The binder covered a surface of superoxide dismutase from Actinomycetes that is built largely from loops, with some strand and helix residues among them. Exposed tyrosines, phenylalanines and a leucine lie there beside open backbone groups, several acidic side chains and a few basic ones. Every structure and effect described here was computed rather than measured, with each outcome resting on how a structure prediction rated the interface.

Target sequence, possibly one domain of the protein: MPATAYHLPGGRVRPEGITVGPDGTFFAGSSADGTLYRCALDAAVAEIWSPAGAGGRTVALGLTFASRGLLVVCGGKTGDLFTYDVNSCALVFRWHVDGYLNDVCVIGDLAYATDSSRPVVWCFDLGSDAPPTALDLPAAGPDAYLNGIVVSADGTALLIAAQGTEVLWRLDLADLSATALATGFAADGLLLTGSTLIGVCNEGDTLATAEFFLAALELSPDGRAATHLGRHTDPAFDTPTTLATDGERLLVVNGQFAKGEAAAPPYEVVAIPIPRFG

Starting minibinder, 73 residues: RRRIVGVDRQFDFFFVFIAKINDDGSLGKAKMYKDPIYDGETNAEFLQRIVDYFAPDAEYEIDAEENKLTQLN

Folding the sequences together gives this model.
Amino acid sequence: MPATAYHLPGGRVRPEGITVGPDGTFFAGSSADGTLYRCALDAAVAEIWSPAGAGGRTVALGLTFASRGLLVVCGGKTGDLFTYDVNSCALVFRWHVDGYLNDVCVIGDLAYATDSSRPVVWCFDLGSDAPPTALDLPAAGPDAYLNGIVVSADGTALLIAAQGTEVLWRLDLADLSATALATGFAADGLLLTGSTLIGVCNEGDTLATAEFFLAALELSPDGRAATHLGRHTDPAFDTPTTLATDGERLLVVNGQFAKGEAAAPPYEVVAIPIPRFG
Amino acid sequence: RRRIVGVDRQFDFFFVFIAKINDDGSLGKAKMYKDPIYDGETNAEFLQRIVDYFAPDAEYEIDAEENKLTQLN
Repeated sequence: MPATAYHLPGGRVRPEGITVGPDGTFFAGSSADGTLYRCALDAAVAEIWSPAGAGGRTVALGLTFASRGLLVVCGGKTGDLFTYDVNSCALVFRWHVDGYLNDVCVIGDLAYATDSSRPVVWCFDLGSDAPPTALDLPAAGPDAYLNGIVVSADGTALLIAAQGTEVLWRLDLADLSATALATGFAADGLLLTGSTLIGVCNEGDTLATAEFFLAALELSPDGRAATHLGRHTDPAFDTPTTLATDGERLLVVNGQFAKGEAAAPPYEVVAIPIPRFG
Repeated sequence: RRRIVGVDRQFDFFFVFIAKINDDGSLGKAKMYKDPIYDGETNAEFLQRIVDYFAPDAEYEIDAEENKLTQLN
């Protein structure tokens, strides 16, 4: 029986990233100290999979599985991207860029990570130690604050949340052309499920007034147009940052950021039914 | 155009609230953005970084002692 809440042990976890693996587990990370957690979908409590500081990791933001049993982890303000062997927990490689690596997705052996300090997506060849390359997104502008990133349904493009300018961008990988698919879409983490793109969003003037919700877009069959489907609020949310799916439910990461200094254990990933938007 | 409508510095994270300015001059709904506090960053450096990131084309008076940003135009 799958659990409906997954406890992440620790006093000040501030979880940000999540990825669901093919083996009925998920990984999540602490933005506060870089601790990585692994949890079976039928367990109520995650285990610490990699302690803070392992391989030099002091921050864990977006993270994802990659081919050949790798876990890819964004180091946020440190500018590092880490890869770990999922079975041994050993650091495989660490890249560094002058940037702020927020979230990551993978196509084959290529990892694409958003830089929140510059309108750039960094491309990492996971099969080599070559330096990463910058994919410029100048149309997004210097204040884009790029955040969530996912692969398009057909694998030919990146869908990128420019949270700072409230735009969803499509970056075509064949010619590096960029298209604004939606405005009014200020998302943190993203999840593409079928033709529905879900973003974690908020509104509010202060920590006390901020409200958190999921916003959804319906993508056209060719992935080049989007229409707003609406939003979902949920009593289970506690400053959600991003989400994943196990194929049946949404797994939502509760960071507790809006609680400020009142934030306290337990920090959780919560499972909700996939909502109807509108 | 955008306006920084609030700043909230906590122990480990900083929060900024930004609203778009509508065509009629009213403020749209604000959004919260979070960013970690960098080791050794003074409050003045921090507030300048926030202005540079989120409102690079606006002029703000920075009062680091009161943790306050006042838009000048």

In the starting model, the binder's third strand ran across the site, and backbone hydrogen bonds tied it and its flanking loops to target Gly204, Asn202, Tyr145 and Lys77. Phenylalanines from the second strand lay against target Leu207 and Phe257, while the binder's helix reached target Ser117 and Tyr145. This design served as the current lead at the outset.

The first variant combined phenylalanine 11 to lysine with lysine 31 to tyrosine, and its predicted binding was far weaker. Binder Lys31, on the third strand, had formed a salt bridge with target Glu166 and rested against Ala186 and Glu203, whereas binder Phe11, in a loop, had only grazed target Arg12 and Glu261. The variant could not be placed reliably, so its contacts are unknown. Removing a positive charge from an acidic patch is a plausible cause, although the two replacements were not separated.

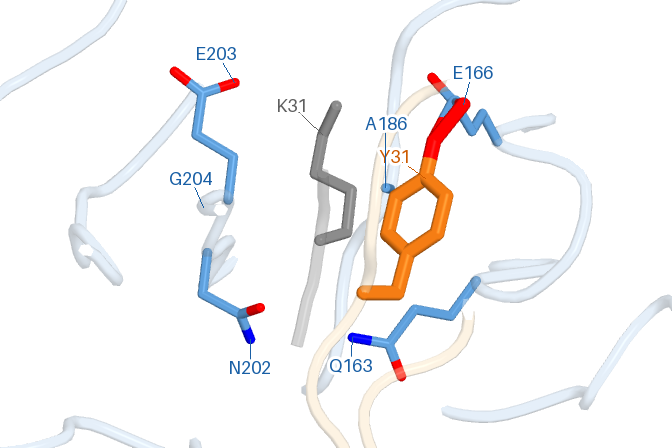
Binder lysine 31 to tyrosine, with the old side chain in gray, the new one in orange, and target residues including Glu166, Ala186 and Glu203 in blue. Each close-up shows one of several predicted models, with close polar atoms joined by dashes; the discussion ignores those that don't recur across predictions.

Changing alanine 30 to leucine ranked worse than the current lead. This binder loop residue had shared a backbone hydrogen bond with target Gly204 and sat against Asp205. The prediction gave no trustworthy arrangement for the leucine variant, but where two backbones approach so closely, there may be little room for a larger side chain.

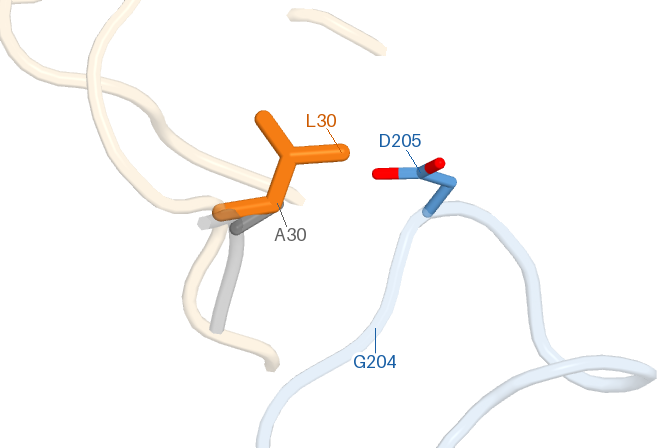
Binder alanine 30 to leucine, beside target Gly204 and Asp205.

With lysine 29 to histidine and proline 36 to leucine together, computed binding went down. Binder Lys29 had made a salt bridge from its loop to target Glu203, and binder Pro36, on the third strand, had nestled against target Lys77 and Tyr100. Histidine is mostly neutral and leucine lacks proline's rigid ring, so either could have been responsible. The modelled complex was too uncertain to say more.

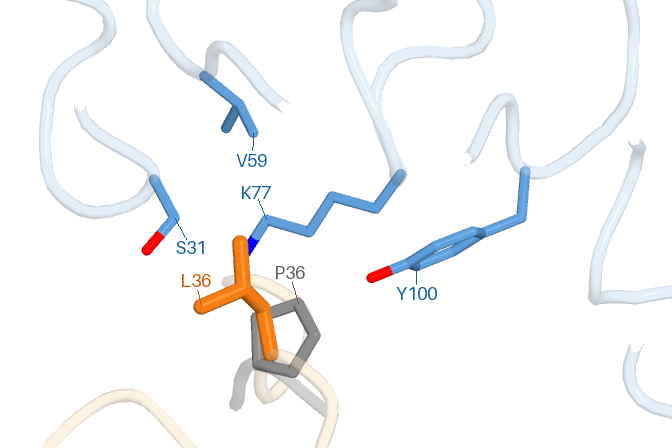
Binder proline 36 to leucine, near target Val59, Lys77 and Tyr100.

The replacement of tyrosine 53 to phenylalanine came out far ahead in the prediction, and this variant became the current lead. On the binder's helix, the tyrosine had touched target Ser117 and Tyr145. Phenylalanine kept both and also reached target Pro142 and Asp143. The two rings differ only by a hydroxyl, which had no evident hydrogen-bond partner on the target. Removing it may have spared the cost of burying a polar group and let the ring settle against the loop.

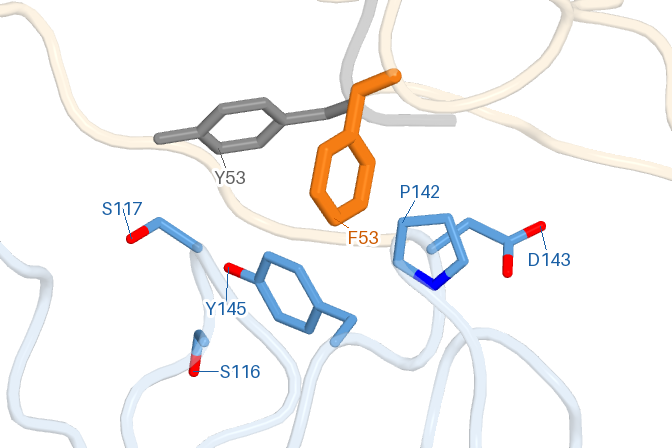
Binder tyrosine 53 to phenylalanine, among target Ser117, Pro142, Asp143 and Tyr145.

Pairing tyrosine 33 to phenylalanine with tyrosine 38 to aspartate was predicted to impair binding severely. On the third strand, binder Phe33 still met target Tyr145 and Gln163, but lost the tyrosine's contact with Gly164 and its hydrogen bond to the Gln163 backbone. In the following loop, binder Asp38 exchanged an aromatic contact with target Lys77 for a salt bridge. Binder Arg2 also lost its hydrogen bond to target Gly164, while binder Arg3 paired with target Asp143. The new charge pairs apparently did not cover the losses, though neither replacement can be blamed alone.

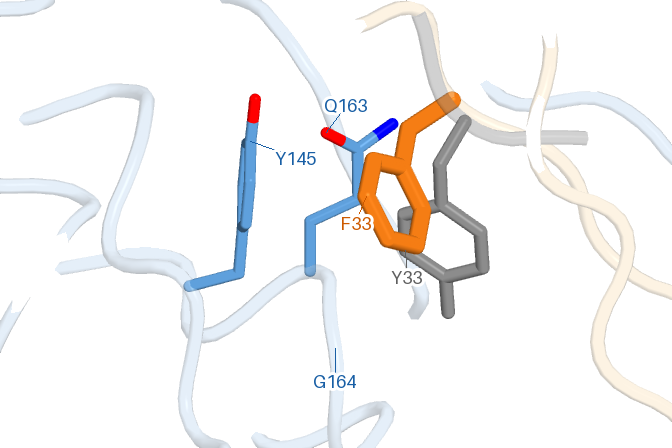
Binder tyrosine 33 to phenylalanine, with target Tyr145, Gln163 and Gly164.

Taking phenylalanine 53 to threonine weakened predicted binding. Where the ring had spanned target Ser117, Pro142, Asp143 and Tyr145, the threonine reached only Asp143. Neighbouring binder Phe54 picked up a contact with that aspartate too, but in this design it seemingly could not make up for the missing ring.

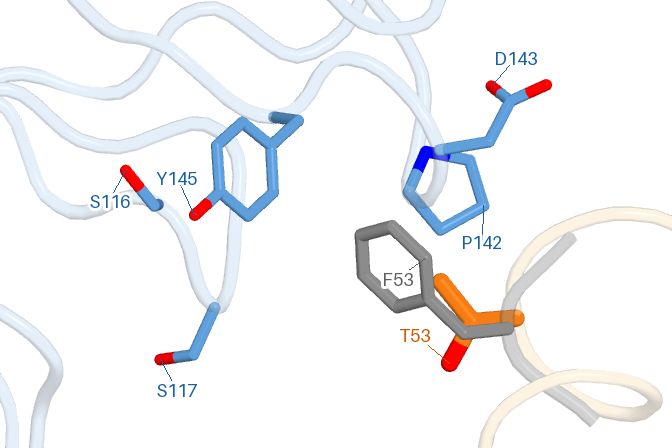
Binder phenylalanine 53 to threonine, facing target Ser117, Pro142, Asp143 and Tyr145.

A variant carrying phenylalanine 17 to glutamine and lysine 20 to glutamate, both on the second strand, ranked far worse. Binder Phe17 had lain along the target from Gly204 to Leu207, and binder Lys20 had touched target Glu166. No dependable placement emerged for this variant. Giving up a broad aromatic contact and putting an acid next to another acid are both likely penalties, in unknown proportion.

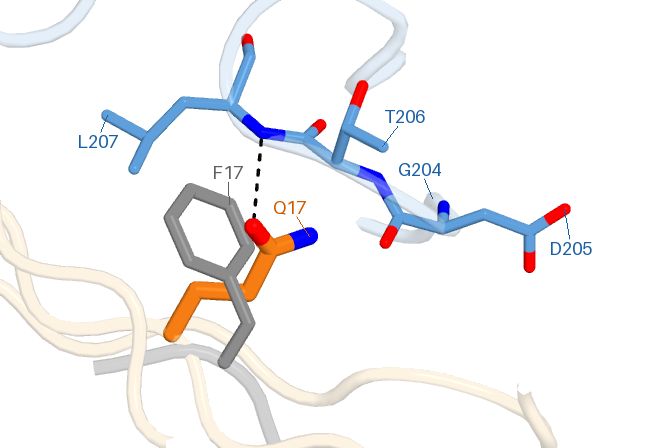
Binder phenylalanine 17 to glutamine, alongside target Gly204, Asp205, Thr206 and Leu207.

Computed binding went down sharply with lysine 31 to asparagine plus tyrosine 38 to leucine. In the current lead, binder Lys31 formed salt bridges with both target Glu166 and Glu203. The shorter, neutral asparagine offered only a hydrogen bond to Glu166 and a contact with target Asn202. Binder Leu38, meanwhile, hardly reached target Lys77, on which the tyrosine had leaned. Each position had now figured in two large losses, which suggests that both matter, but neither had been changed alone.

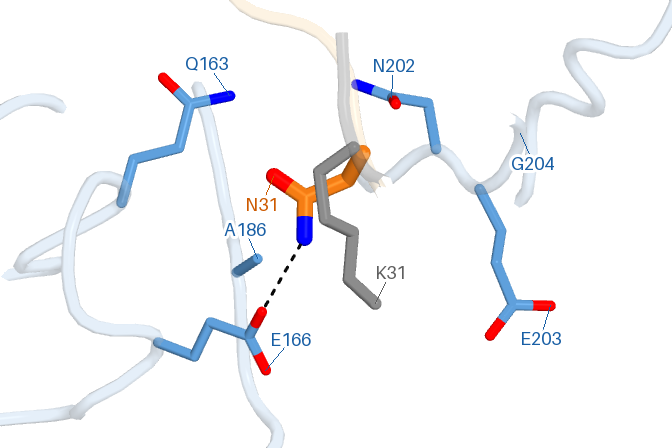
Binder lysine 31 to asparagine, near target Glu166, Asn202 and Glu203.

The single replacement of tyrosine 33 to leucine ranked better and was carried forward with Phe53. Leucine stayed against target Tyr145 and Gln163, giving up the Gly164 contact and the hydrogen bond to the Gln163 backbone, while binder Asp35 gained a hydrogen bond to target Tyr145. The tyrosine's hydrogen bond was therefore dispensable, and a compact hydrophobic side chain may simply fit this spot better.

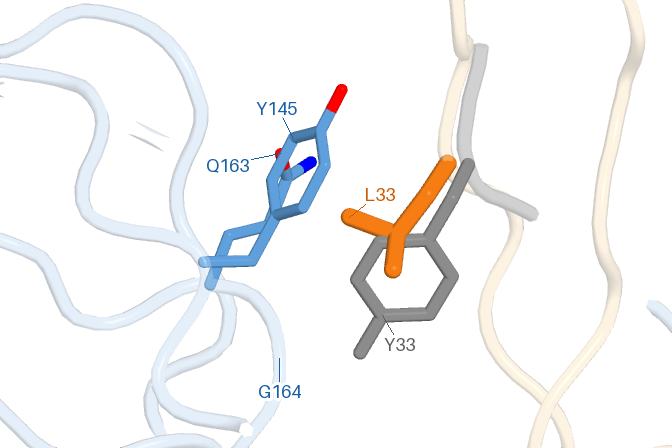
Binder tyrosine 33 to leucine, beside target Tyr145, Gln163 and Gly164.

Going from leucine 33 to serine left the design far behind in the prediction. Serine made no consistent contact with the target, and two binder rings lost partners as well: Phe54 left target Tyr145, and Phe15 left target Ala258. Position 33 appears to need enough nonpolar bulk to reach target Tyr145 and Gln163.

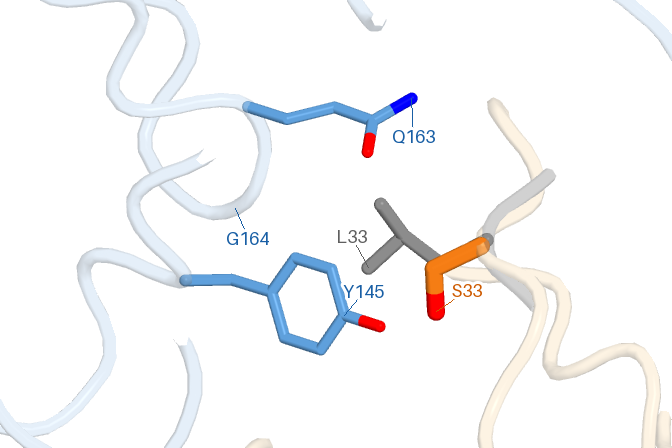
Binder leucine 33 to serine, with target Tyr145, Gln163 and Gly164.

Predicted binding was much weaker for lysine 29 to arginine combined with leucine 33 to tyrosine. Binder Arg29 preserved the salt bridge to target Glu203. Binder Tyr33 recovered its hydrogen bond to the target Gln163 backbone but no longer touched target Tyr145, which also lost its interactions with binder Asp35 and Phe54. Since tyrosine had already ranked below leucine here, the reversal probably explains part of the drop, and the arginine's share remains unknown.

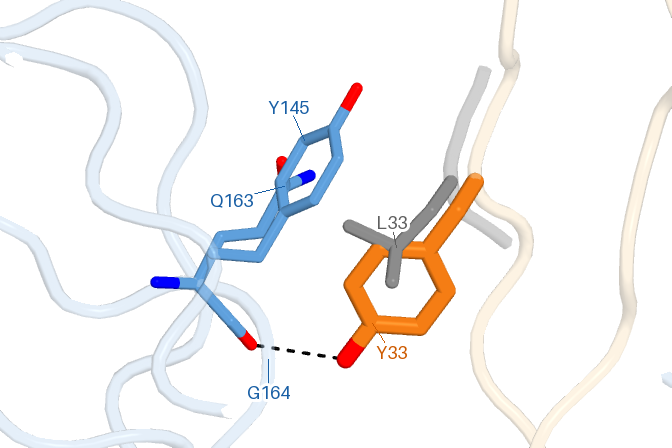
Binder leucine 33 to tyrosine, near target Tyr145, Gln163 and Gly164.

Changing proline 36 to lysine was predicted to impair binding. The lysine stayed beside target Lys77, touched Val59 and hydrogen-bonded to the Ala32 backbone, but left Tyr100. Binder Asp35 took up contact with that tyrosine, and binder Asp39 paired with target Lys77, so the contacts alone do not explain the decline. Proline may help hold the end of the strand in shape, and a positive charge next to target Lys77 may be unwelcome.

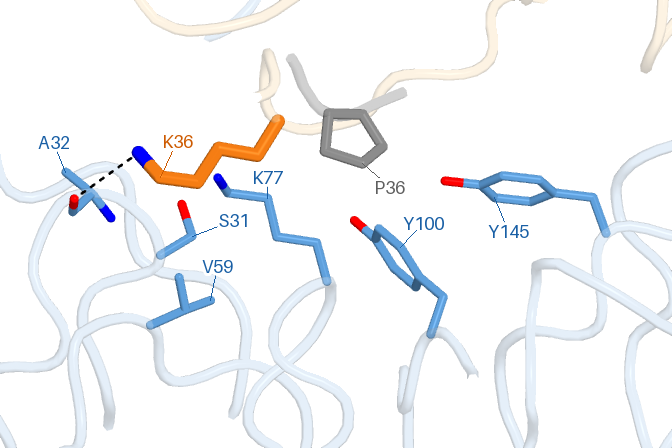
Binder proline 36 to lysine, among target Ala32, Val59, Lys77 and Tyr100.

With aspartate 8 to glutamate and aspartate 35 to isoleucine, computed binding went up, and both replacements entered the current lead. On the first strand, binder Glu8 touched target Leu207 just as the aspartate had. On the third, binder Ile35 traded a hydrogen bond to target Tyr145 for a nonpolar contact with it. Elsewhere, binder Phe11 settled against target Gly260 and Glu261, and binder Asp12 formed a salt bridge with target Arg14. Isoleucine suits both a strand and an aromatic neighbour, but the gain can only be assigned to the pair.

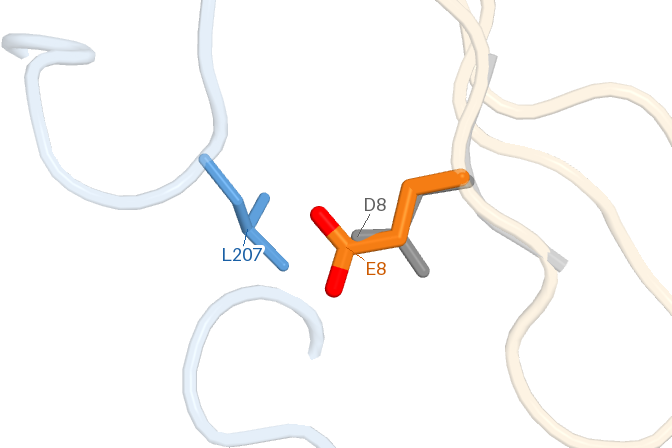
Binder aspartate 8 to glutamate, next to target Leu207.

Tried again in this background, phenylalanine 53 to threonine left predicted binding about the same, and the current lead kept its phenylalanine. As before, threonine retained only target Asp143, losing Ser117 and Tyr145, and small gains and losses followed elsewhere. The contacts do not clearly show why the same replacement had cost more earlier. Perhaps binder Ile35, now against target Tyr145, made the ring less necessary.

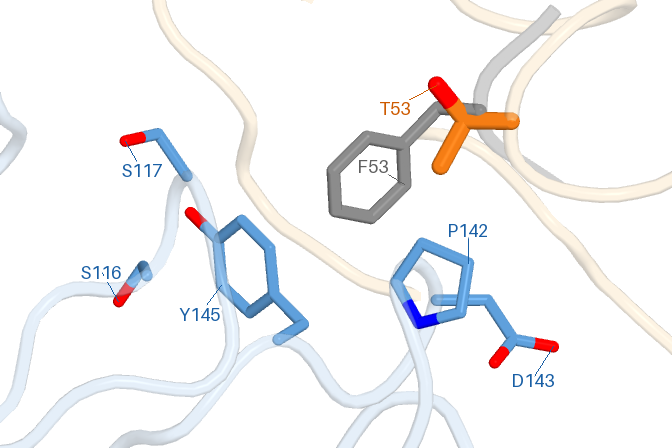
Binder phenylalanine 53 to threonine, with target Ser117, Asp143 and Tyr145.

The best design overall carried aspartate 8 to glutamate, tyrosine 33 to leucine, aspartate 35 to isoleucine and tyrosine 53 to phenylalanine. It ranked far better than the start, and its interface was predicted with confidence.

Its sequence: RRRIVGVERQFDFFFVFIAKINDDGSLGKAKMLKIPIYDGETNAEFLQRIVDFFAPDAEYEIDAEENKLTQLN

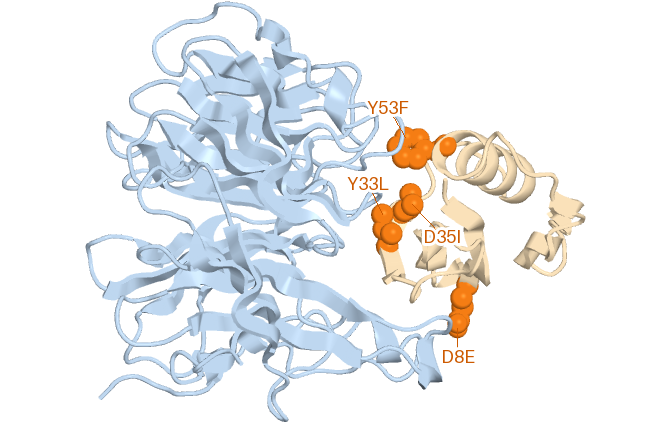
The whole final complex, with the target in pale blue, the binder in pale orange and the side chains that differ from the start as orange spheres.

For this target, the predictions favored a nonpolar cluster around target Tyr145, made of binder Leu33, Ile35, Phe53 and Phe54. The clearest evidence was for leucine at 33 and for phenylalanine over tyrosine at 53, although threonine was tolerated at 53 once Glu8 and Ile35 were present. Single replacements also favored keeping the small Ala30, where the backbones meet, and the rigid Pro36 against target Lys77 and Tyr100.

Paired replacements pointed, less certainly, to keeping binder Lys29 and Lys31 at the acidic patch of target Glu166 and Glu203, and aromatic rings at binder positions 17 and 38, against target Leu207 and Lys77 respectively. The predictions argued against a small polar residue at binder position 33, added bulk at 30, lysine at 36 and, probably, any loss of positive charge facing the target's glutamates.